Nanobody substitutions against a DUF2383 domain-containing protein

The target is a DUF2383 domain-containing protein from Rhodobacterales: MSQRLNNLNTIVAVLKSGAEFYRKASRATGKTELESLFIEHAELREKVAVELSELIDEAGHEPAEASTVEQGRAHLTRIGTIFNDRDDTLVSGLEEHEDRTLAAFREAIQHRDNERDKPMLESYMQMFQHSHDKMRALKQAA

The starting nanobody, numbered sequentially along its chain: EVQLVESGGGVVQPGGSLRLSCVASRIIKRLFTMAWYRQTPGNQRDWLATIIVGDYTRYADSVKGRFTVSRDNAKNTVYLQMNSLRPEDTALYYCRDLIRDYWGQGTLVTVSS

The predicted pose of the binder on its target:
Amino acid sequence: MSQRLNNLNTIVAVLKSGAEFYRKASRATGKTELESLFIEHAELREKVAVELSELIDEAGHEPAEASTVEQGRAHLTRIGTIFNDRDDTLVSGLEEHEDRTLAAFREAIQHRDNERDKPMLESYMQMFQHSHDKMRALKQAA
Amino acid sequence: EVQLVESGGGVVQPGGSLRLSCVASRIIKRLFTMAWYRQTPGNQRDWLATIIVGDYTRYADSVKGRFTVSRDNAKNTVYLQMNSLRPEDTALYYCRDLIRDYWGQGTLVTVSS
Repeated sequence: MSQRLNNLNTIVAVLKSGAEFYRKASRATGKTELESLFIEHAELREKVAVELSELIDEAGHEPAEASTVEQGRAHLTRIGTIFNDRDDTLVSGLEEHEDRTLAAFREAIQHRDNERDKPMLESYMQMFQHSHDKMRALKQAA
Repeated sequence: EVQLVESGGGVVQPGGSLRLSCVASRIIKRLFTMAWYRQTPGNQRDWLATIIVGDYTRYADSVKGRFTVSRDNAKNTVYLQMNSLRPEDTALYYCRDLIRDYWGQGTLVTVSS
């Protein structure tokens, strides 16, 4: 698999784990407002992961599964909700995952093998930057 | 094989409006992230607008507020609504599938009195 496709597959893995994290968080919060917000963020990630996965599949390669490292971080966040303020812990963990999501996009955008992908990746990154800013604002207001 | 076909170009007076269409062929089973570009003679293609999943849109500063990109997934079609047209909007307009890197053939827009 080319370096171009490897970089896109790294993004797929981060998006799938982020979607799983958001869906788990939606079931863990007791607030309807946060539940709806988390589901919306999960759905957005799932849709982008589908688009990139179909590109990788059409190129004859297997799309990535959710990131094992990010799944481990989500599990530790859930353990933290037992001992801490559940919603503040969930928001902090999700905001940190948003940072890593944006980092994965920036890494691909900077790579010479992804030059043809830059217009697409920049558009996705702008959309996810708005998501990151919203989660950061929730974290700071808590 | 032709994957994207633009239409709706023509001659319009300054201040007028046009709606461009970009129809994706059967080989493109569903629309992904799509964009509109334009090109004047002797110049590179200029990015104008992008529409992505969840109908999130981005616009170049030169067309923000005047142009609107939208799509109809049931018709496998992307639109560019162009309002308040000016002579400098005269160009060949292209749609592009940003994921697969397909381009249409272009549709000509001429803004003149």

All structures and outcomes here are computed rather than measured, so real binding may differ.

What does R58H do in the binder's CDR2?

Result: The modelled interaction gets weaker. Arginine lies against the target's S123 and Q126 and hydrogen-bonds to both. Histidine hardly reaches either, probably because it is shorter and less flexible.

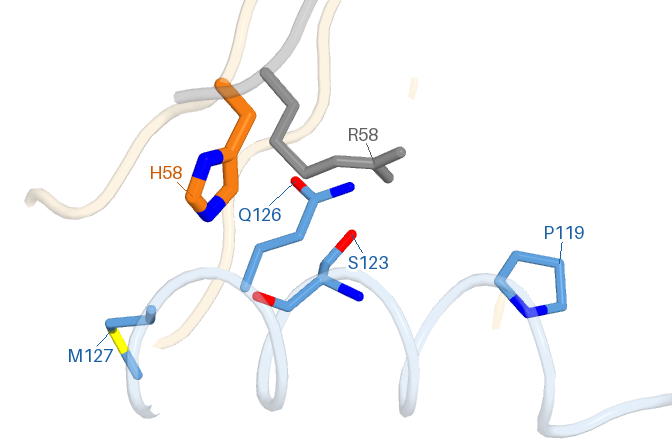
R58H near target S123 and Q126, with the old side chain gray, the new one orange and target residues blue. Only one of the repeated predictions is pictured each time, with dashes for its possible hydrogen bonds; only those that persist from model to model count as bonds in the text.

How does I52T fare in the same loop?

Result: The modelled interaction is about as strong, so the starting design remains the incumbent. The smaller, polar threonine keeps isoleucine's contacts with target S123, Y124 and M127. Changes elsewhere may cancel out: binder R58, for example, trades its hydrogen bond to target Q126 for a salt bridge to target E122.

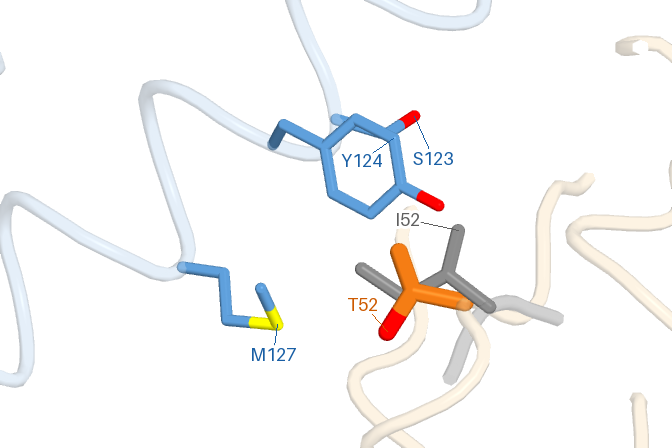
I52T beside target S123, Y124 and M127.

What follows from Y56D, also in CDR2?

Result: This candidate weakens the modelled interaction. Tyrosine rests on the target's Q126 and M127 and hydrogen-bonds to Q126. The short, charged aspartate retains only M127, suggesting that reaching Q126 matters.

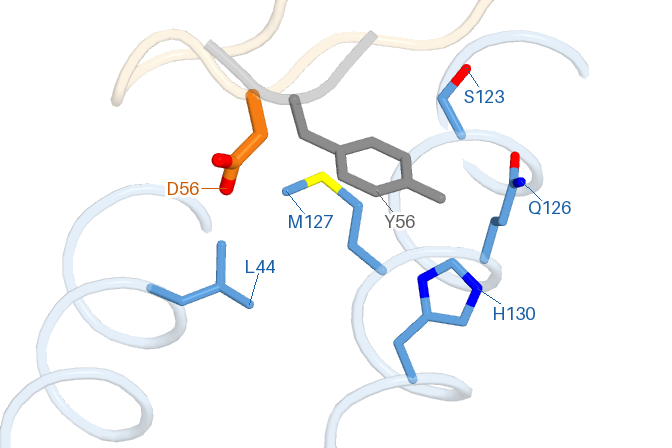
Y56D with target Q126 and M127.

What if I52W puts a large aromatic side chain into CDR2?

Result: The modelled interaction becomes weaker. Tryptophan still meets target S123, Y124 and M127, but binder T33 loses its hydrogen bond to Y124 and binder R58 no longer lies against target Q126. The bulk may displace these neighbours.

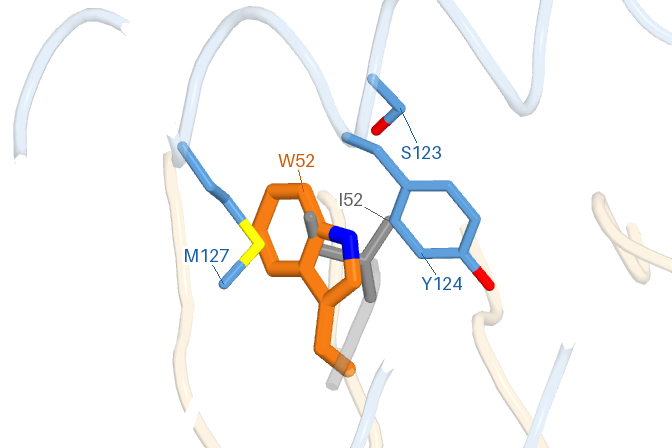
I52W among target S123, Y124 and M127.

Turning to CDR1, what does T33V do?

Result: The modelled interaction gets much weaker. Threonine hydrogen-bonds to the target's E51 and Y124, and valine replaces its hydroxyl with a methyl. That group may be hard to fit beside polar partners, but this candidate cannot be placed reliably on the target, so the cause is uncertain.

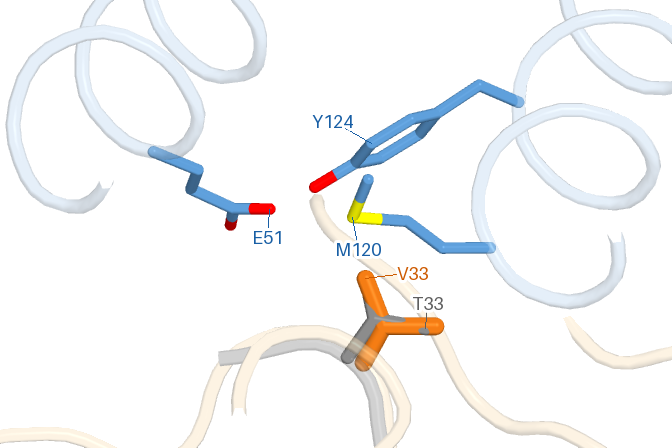
T33V near target E51, M120 and Y124.

Where does I52F, with a single ring, leave the design?

Result: It weakens the modelled interaction. Phenylalanine touches the same target residues as isoleucine, while binder L98 loses contact with target P119. As with tryptophan, a ring here seems to disturb the fit elsewhere.

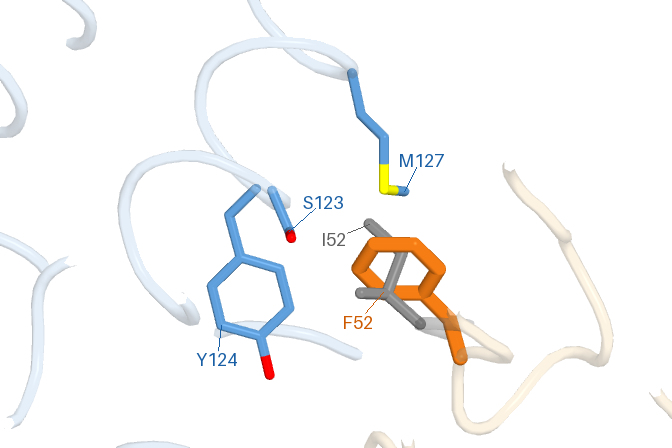
I52F alongside target S123, Y124 and M127.

How does the neutral amide of Y56N perform?

Result: The modelled interaction is weaker than the incumbent's. Like aspartate, asparagine keeps the target's M127 and loses Q126. Charge alone is therefore unlikely to explain Y56D; the common feature is the missing tyrosine.

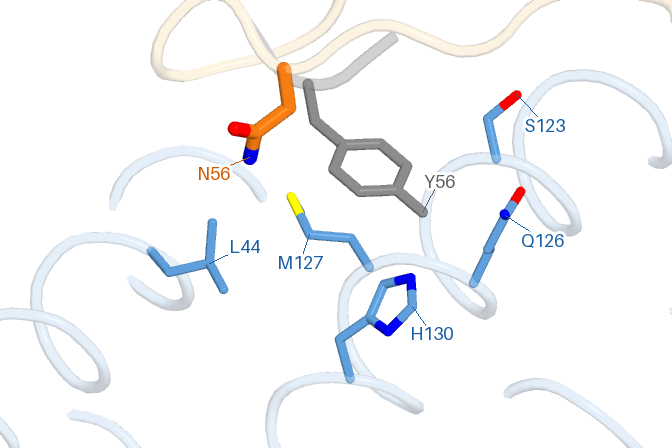
Y56N beside target Q126 and M127.

In CDR3, what comes of I99T?

Result: The modelled interaction gets stronger, and this candidate becomes the incumbent. Isoleucine sits against the target's E51, L55 and M120. Threonine preserves the nonpolar contacts with L55 and M120 and adds a hydrogen bond to E51. A hydroxyl plausibly suits that carboxylate better than hydrocarbon does.

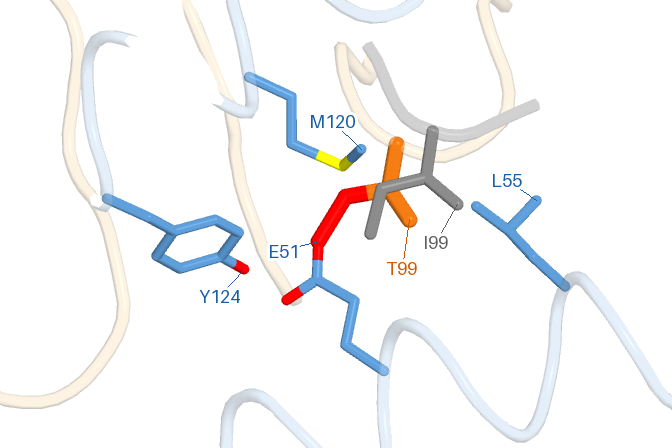
I99T with target E51, L55 and M120.

With I99T carried forward, what is the effect of F32Y in CDR1?

Result: The modelled interaction is essentially unchanged, and phenylalanine stays. Both rings lie against the target's E51 and E54, and tyrosine adds a hydrogen bond to E54. That bond may only repay the cost of displacing water.

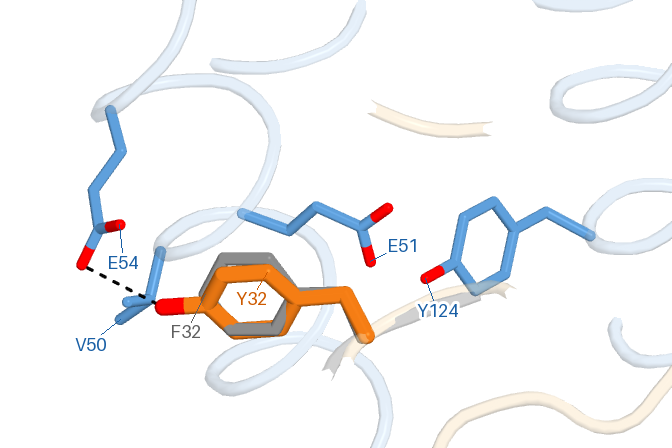
F32Y near target E51 and E54.

What happens when R58E reverses a charge in CDR2?

Result: The modelled interaction holds roughly steady, and arginine is retained. Glutamate loses the hydrogen bond to target Q126 but still touches it and bonds to target S123, while binder V53 gains contact with target E51. Flexible polar reach seems to matter more here than positive charge.

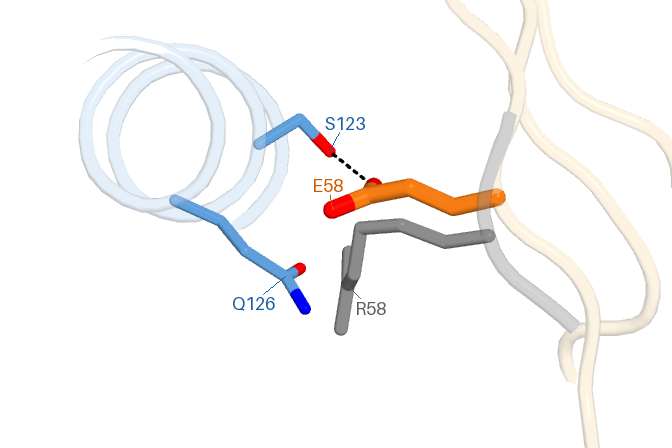
R58E beside target S123 and Q126.

And when R30K preserves a charge in CDR1?

Result: There is little change in the modelled interaction, and the incumbent stands. Although R30 forms a salt bridge with target E54 in the starting design, in the incumbent it only grazes target V50 and E54. Lysine also just brushes E54, so little appears to be at stake.

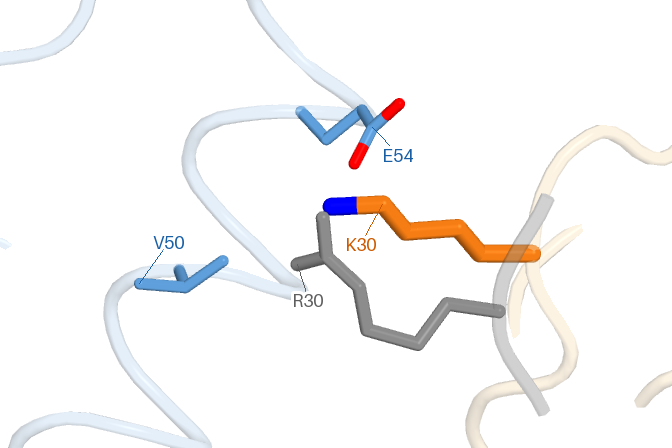
R30K with target V50 and E54.

What does T33A bring to CDR1?

Result: The modelled interaction strengthens, and T33A joins I99T in the incumbent. Threonine's hydrogen bonds to the target's E51 and Y124 give way to faint contacts with E51, M120 and Y124, and binder F32 loses contact with target E54. These contacts do not explain the gain. Set beside valine's outcome, it suggests a tight site that favors a small residue.

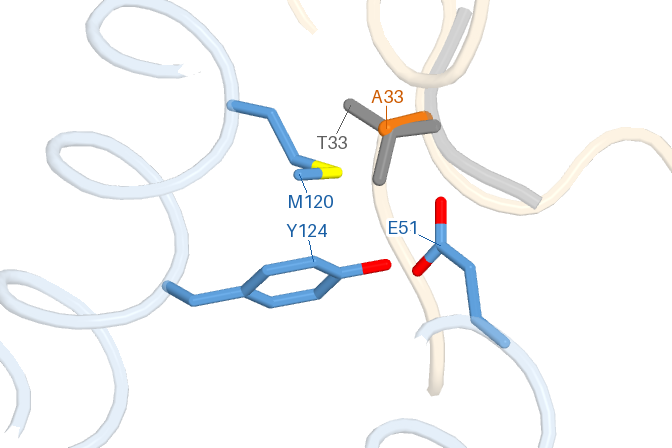
T33A among target E51, M120 and Y124.

How does the design respond to R100G in CDR3?

Result: The modelled interaction becomes far weaker. In the incumbent, arginine forms salt bridges with the target's E54 and E58 and leans on L55. Glycine gives all this up, and binder T99 also loses contact with target M120. A long, positive side chain appears well matched to this acidic patch, and glycine may also loosen the loop.

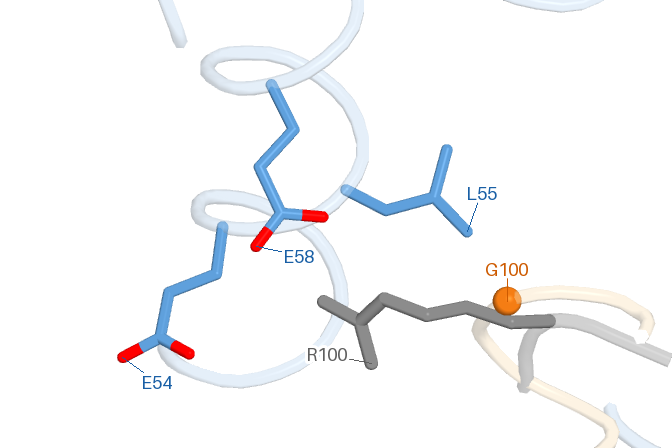
R100G near target E54, L55 and E58.

What about R96L, in the same loop?

Result: This substitution greatly weakens the modelled interaction. Arginine only skims the target's P119, and leucine makes no consistent target contact, so direct contacts explain little. However, despite some gains in CDR1, binder T99 loses its hydrogen bond to target E51 and its packing against target E51 and M120. R96 may hold CDR3 in shape.

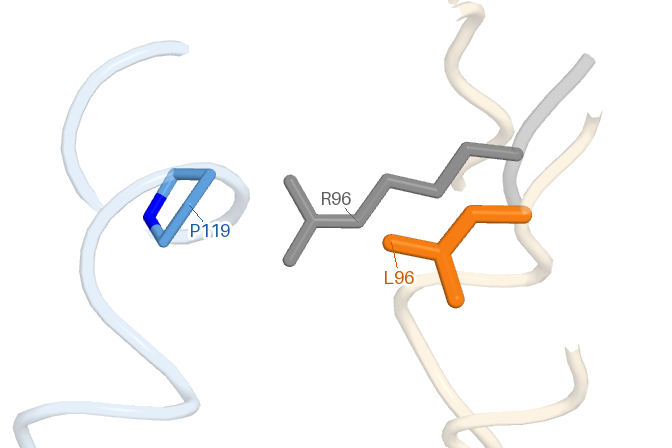
R96L with target P119.

Back in CDR2, what does I52N do?

Result: The modelled interaction grows stronger, so the incumbent now carries T33A/I52N/I99T. Isoleucine rests against the target's S123, Y124 and M127; asparagine stays against Y124 and hydrogen-bonds to S123. Binder A33 now settles against target M120 and Y124, although binder R58 loses its bond to S123 and binder R100 its salt bridge to target E54. A compact polar residue may let the neighbouring loop sit closer.

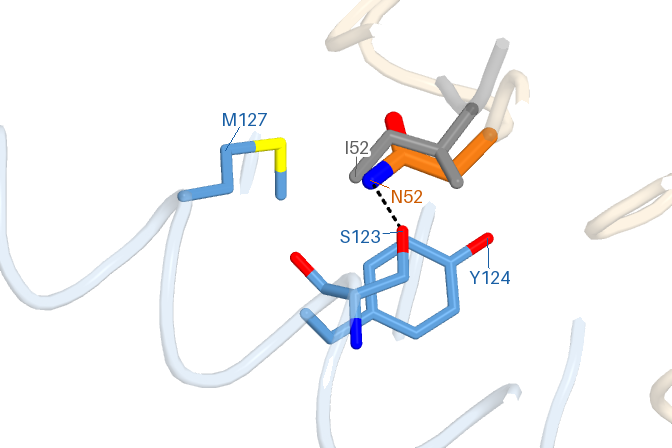
I52N beside target S123, Y124 and M127.

On this background, how does R58W fare?

Result: A weaker modelled interaction follows. Arginine lies along the target's Q126 and hydrogen-bonds to it, whereas tryptophan scarcely meets it. Together with histidine and glutamate, this suggests that flexible polar chains suit the position better than rings.

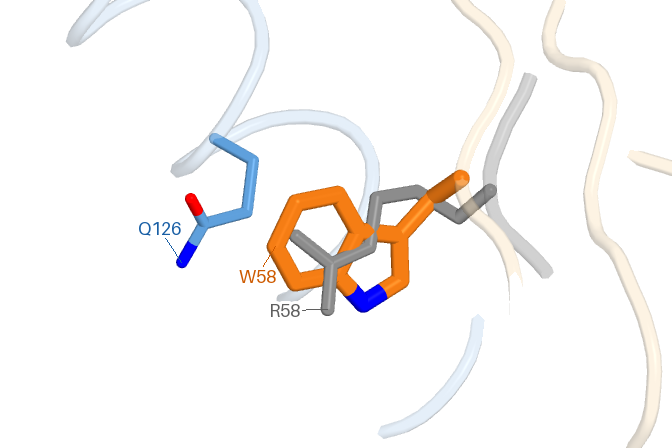
R58W near target Q126.

What happens when Y56L exchanges a ring for a branched hydrocarbon?

Result: The modelled interaction weakens sharply. Leucine keeps the target's M127 but loses Q126. Binder A33 also comes away from target M120 and Y124, and binder V53 loses its backbone hydrogen bond to Y124. Tyrosine makes no hydrogen bond to the target in this incumbent, so its value probably lies in the ring's breadth.

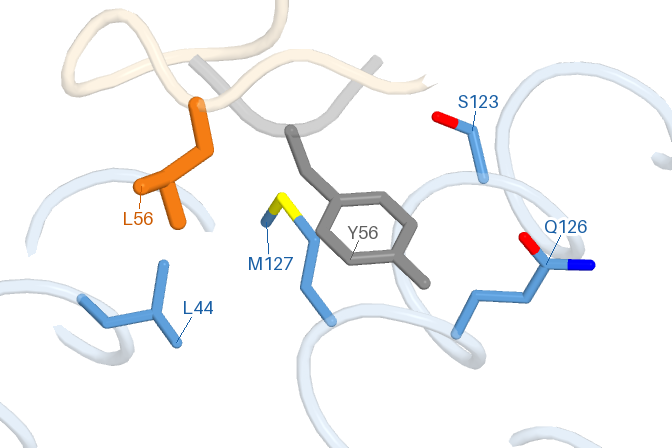
Y56L alongside target Q126 and M127.

The best design overall is T33A/I52N/I99T, with a confidently predicted interface and a much stronger modelled interaction than the starting design.

Its sequence: EVQLVESGGGVVQPGGSLRLSCVASRIIKRLFAMAWYRQTPGNQRDWLATINVGDYTRYADSVKGRFTVSRDNAKNTVYLQMNSLRPEDTALYYCRDLTRDYWGQGTLVTVSS

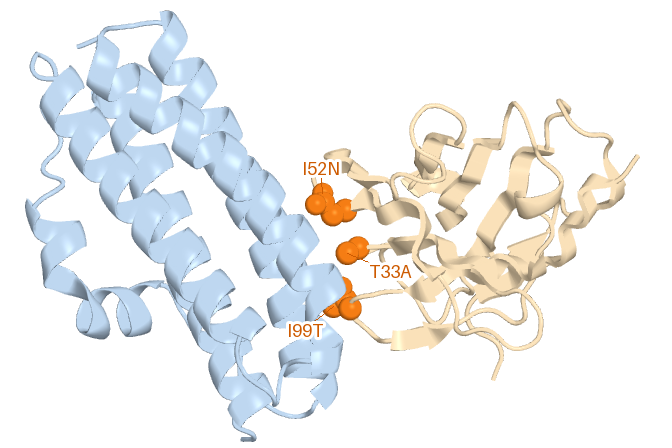
The final complex, with the target pale blue, the binder pale orange and the T33A/I52N/I99T side chains as orange spheres.

What, then, does this helical target surface want from a binder? The predictions favor compact side chains facing the target's E51, M120, S123 and Y124: alanine at binder position 33, asparagine at 52 to hydrogen-bond with S123, and threonine at 99 to bond with E51 while keeping nonpolar contacts. Around these, they favor tyrosine at 56 spanning target Q126 and M127, a flexible polar chain at 58, and arginine at 100 facing target E58. They also favor keeping binder R96, probably as support for CDR3.

They disfavor valine at binder position 33, aromatic rings at 52 or 58, shorter nonaromatic residues at 56, leucine at 96 and glycine at 100. The conservative substitutions tried at 30 and 32 make little predicted difference.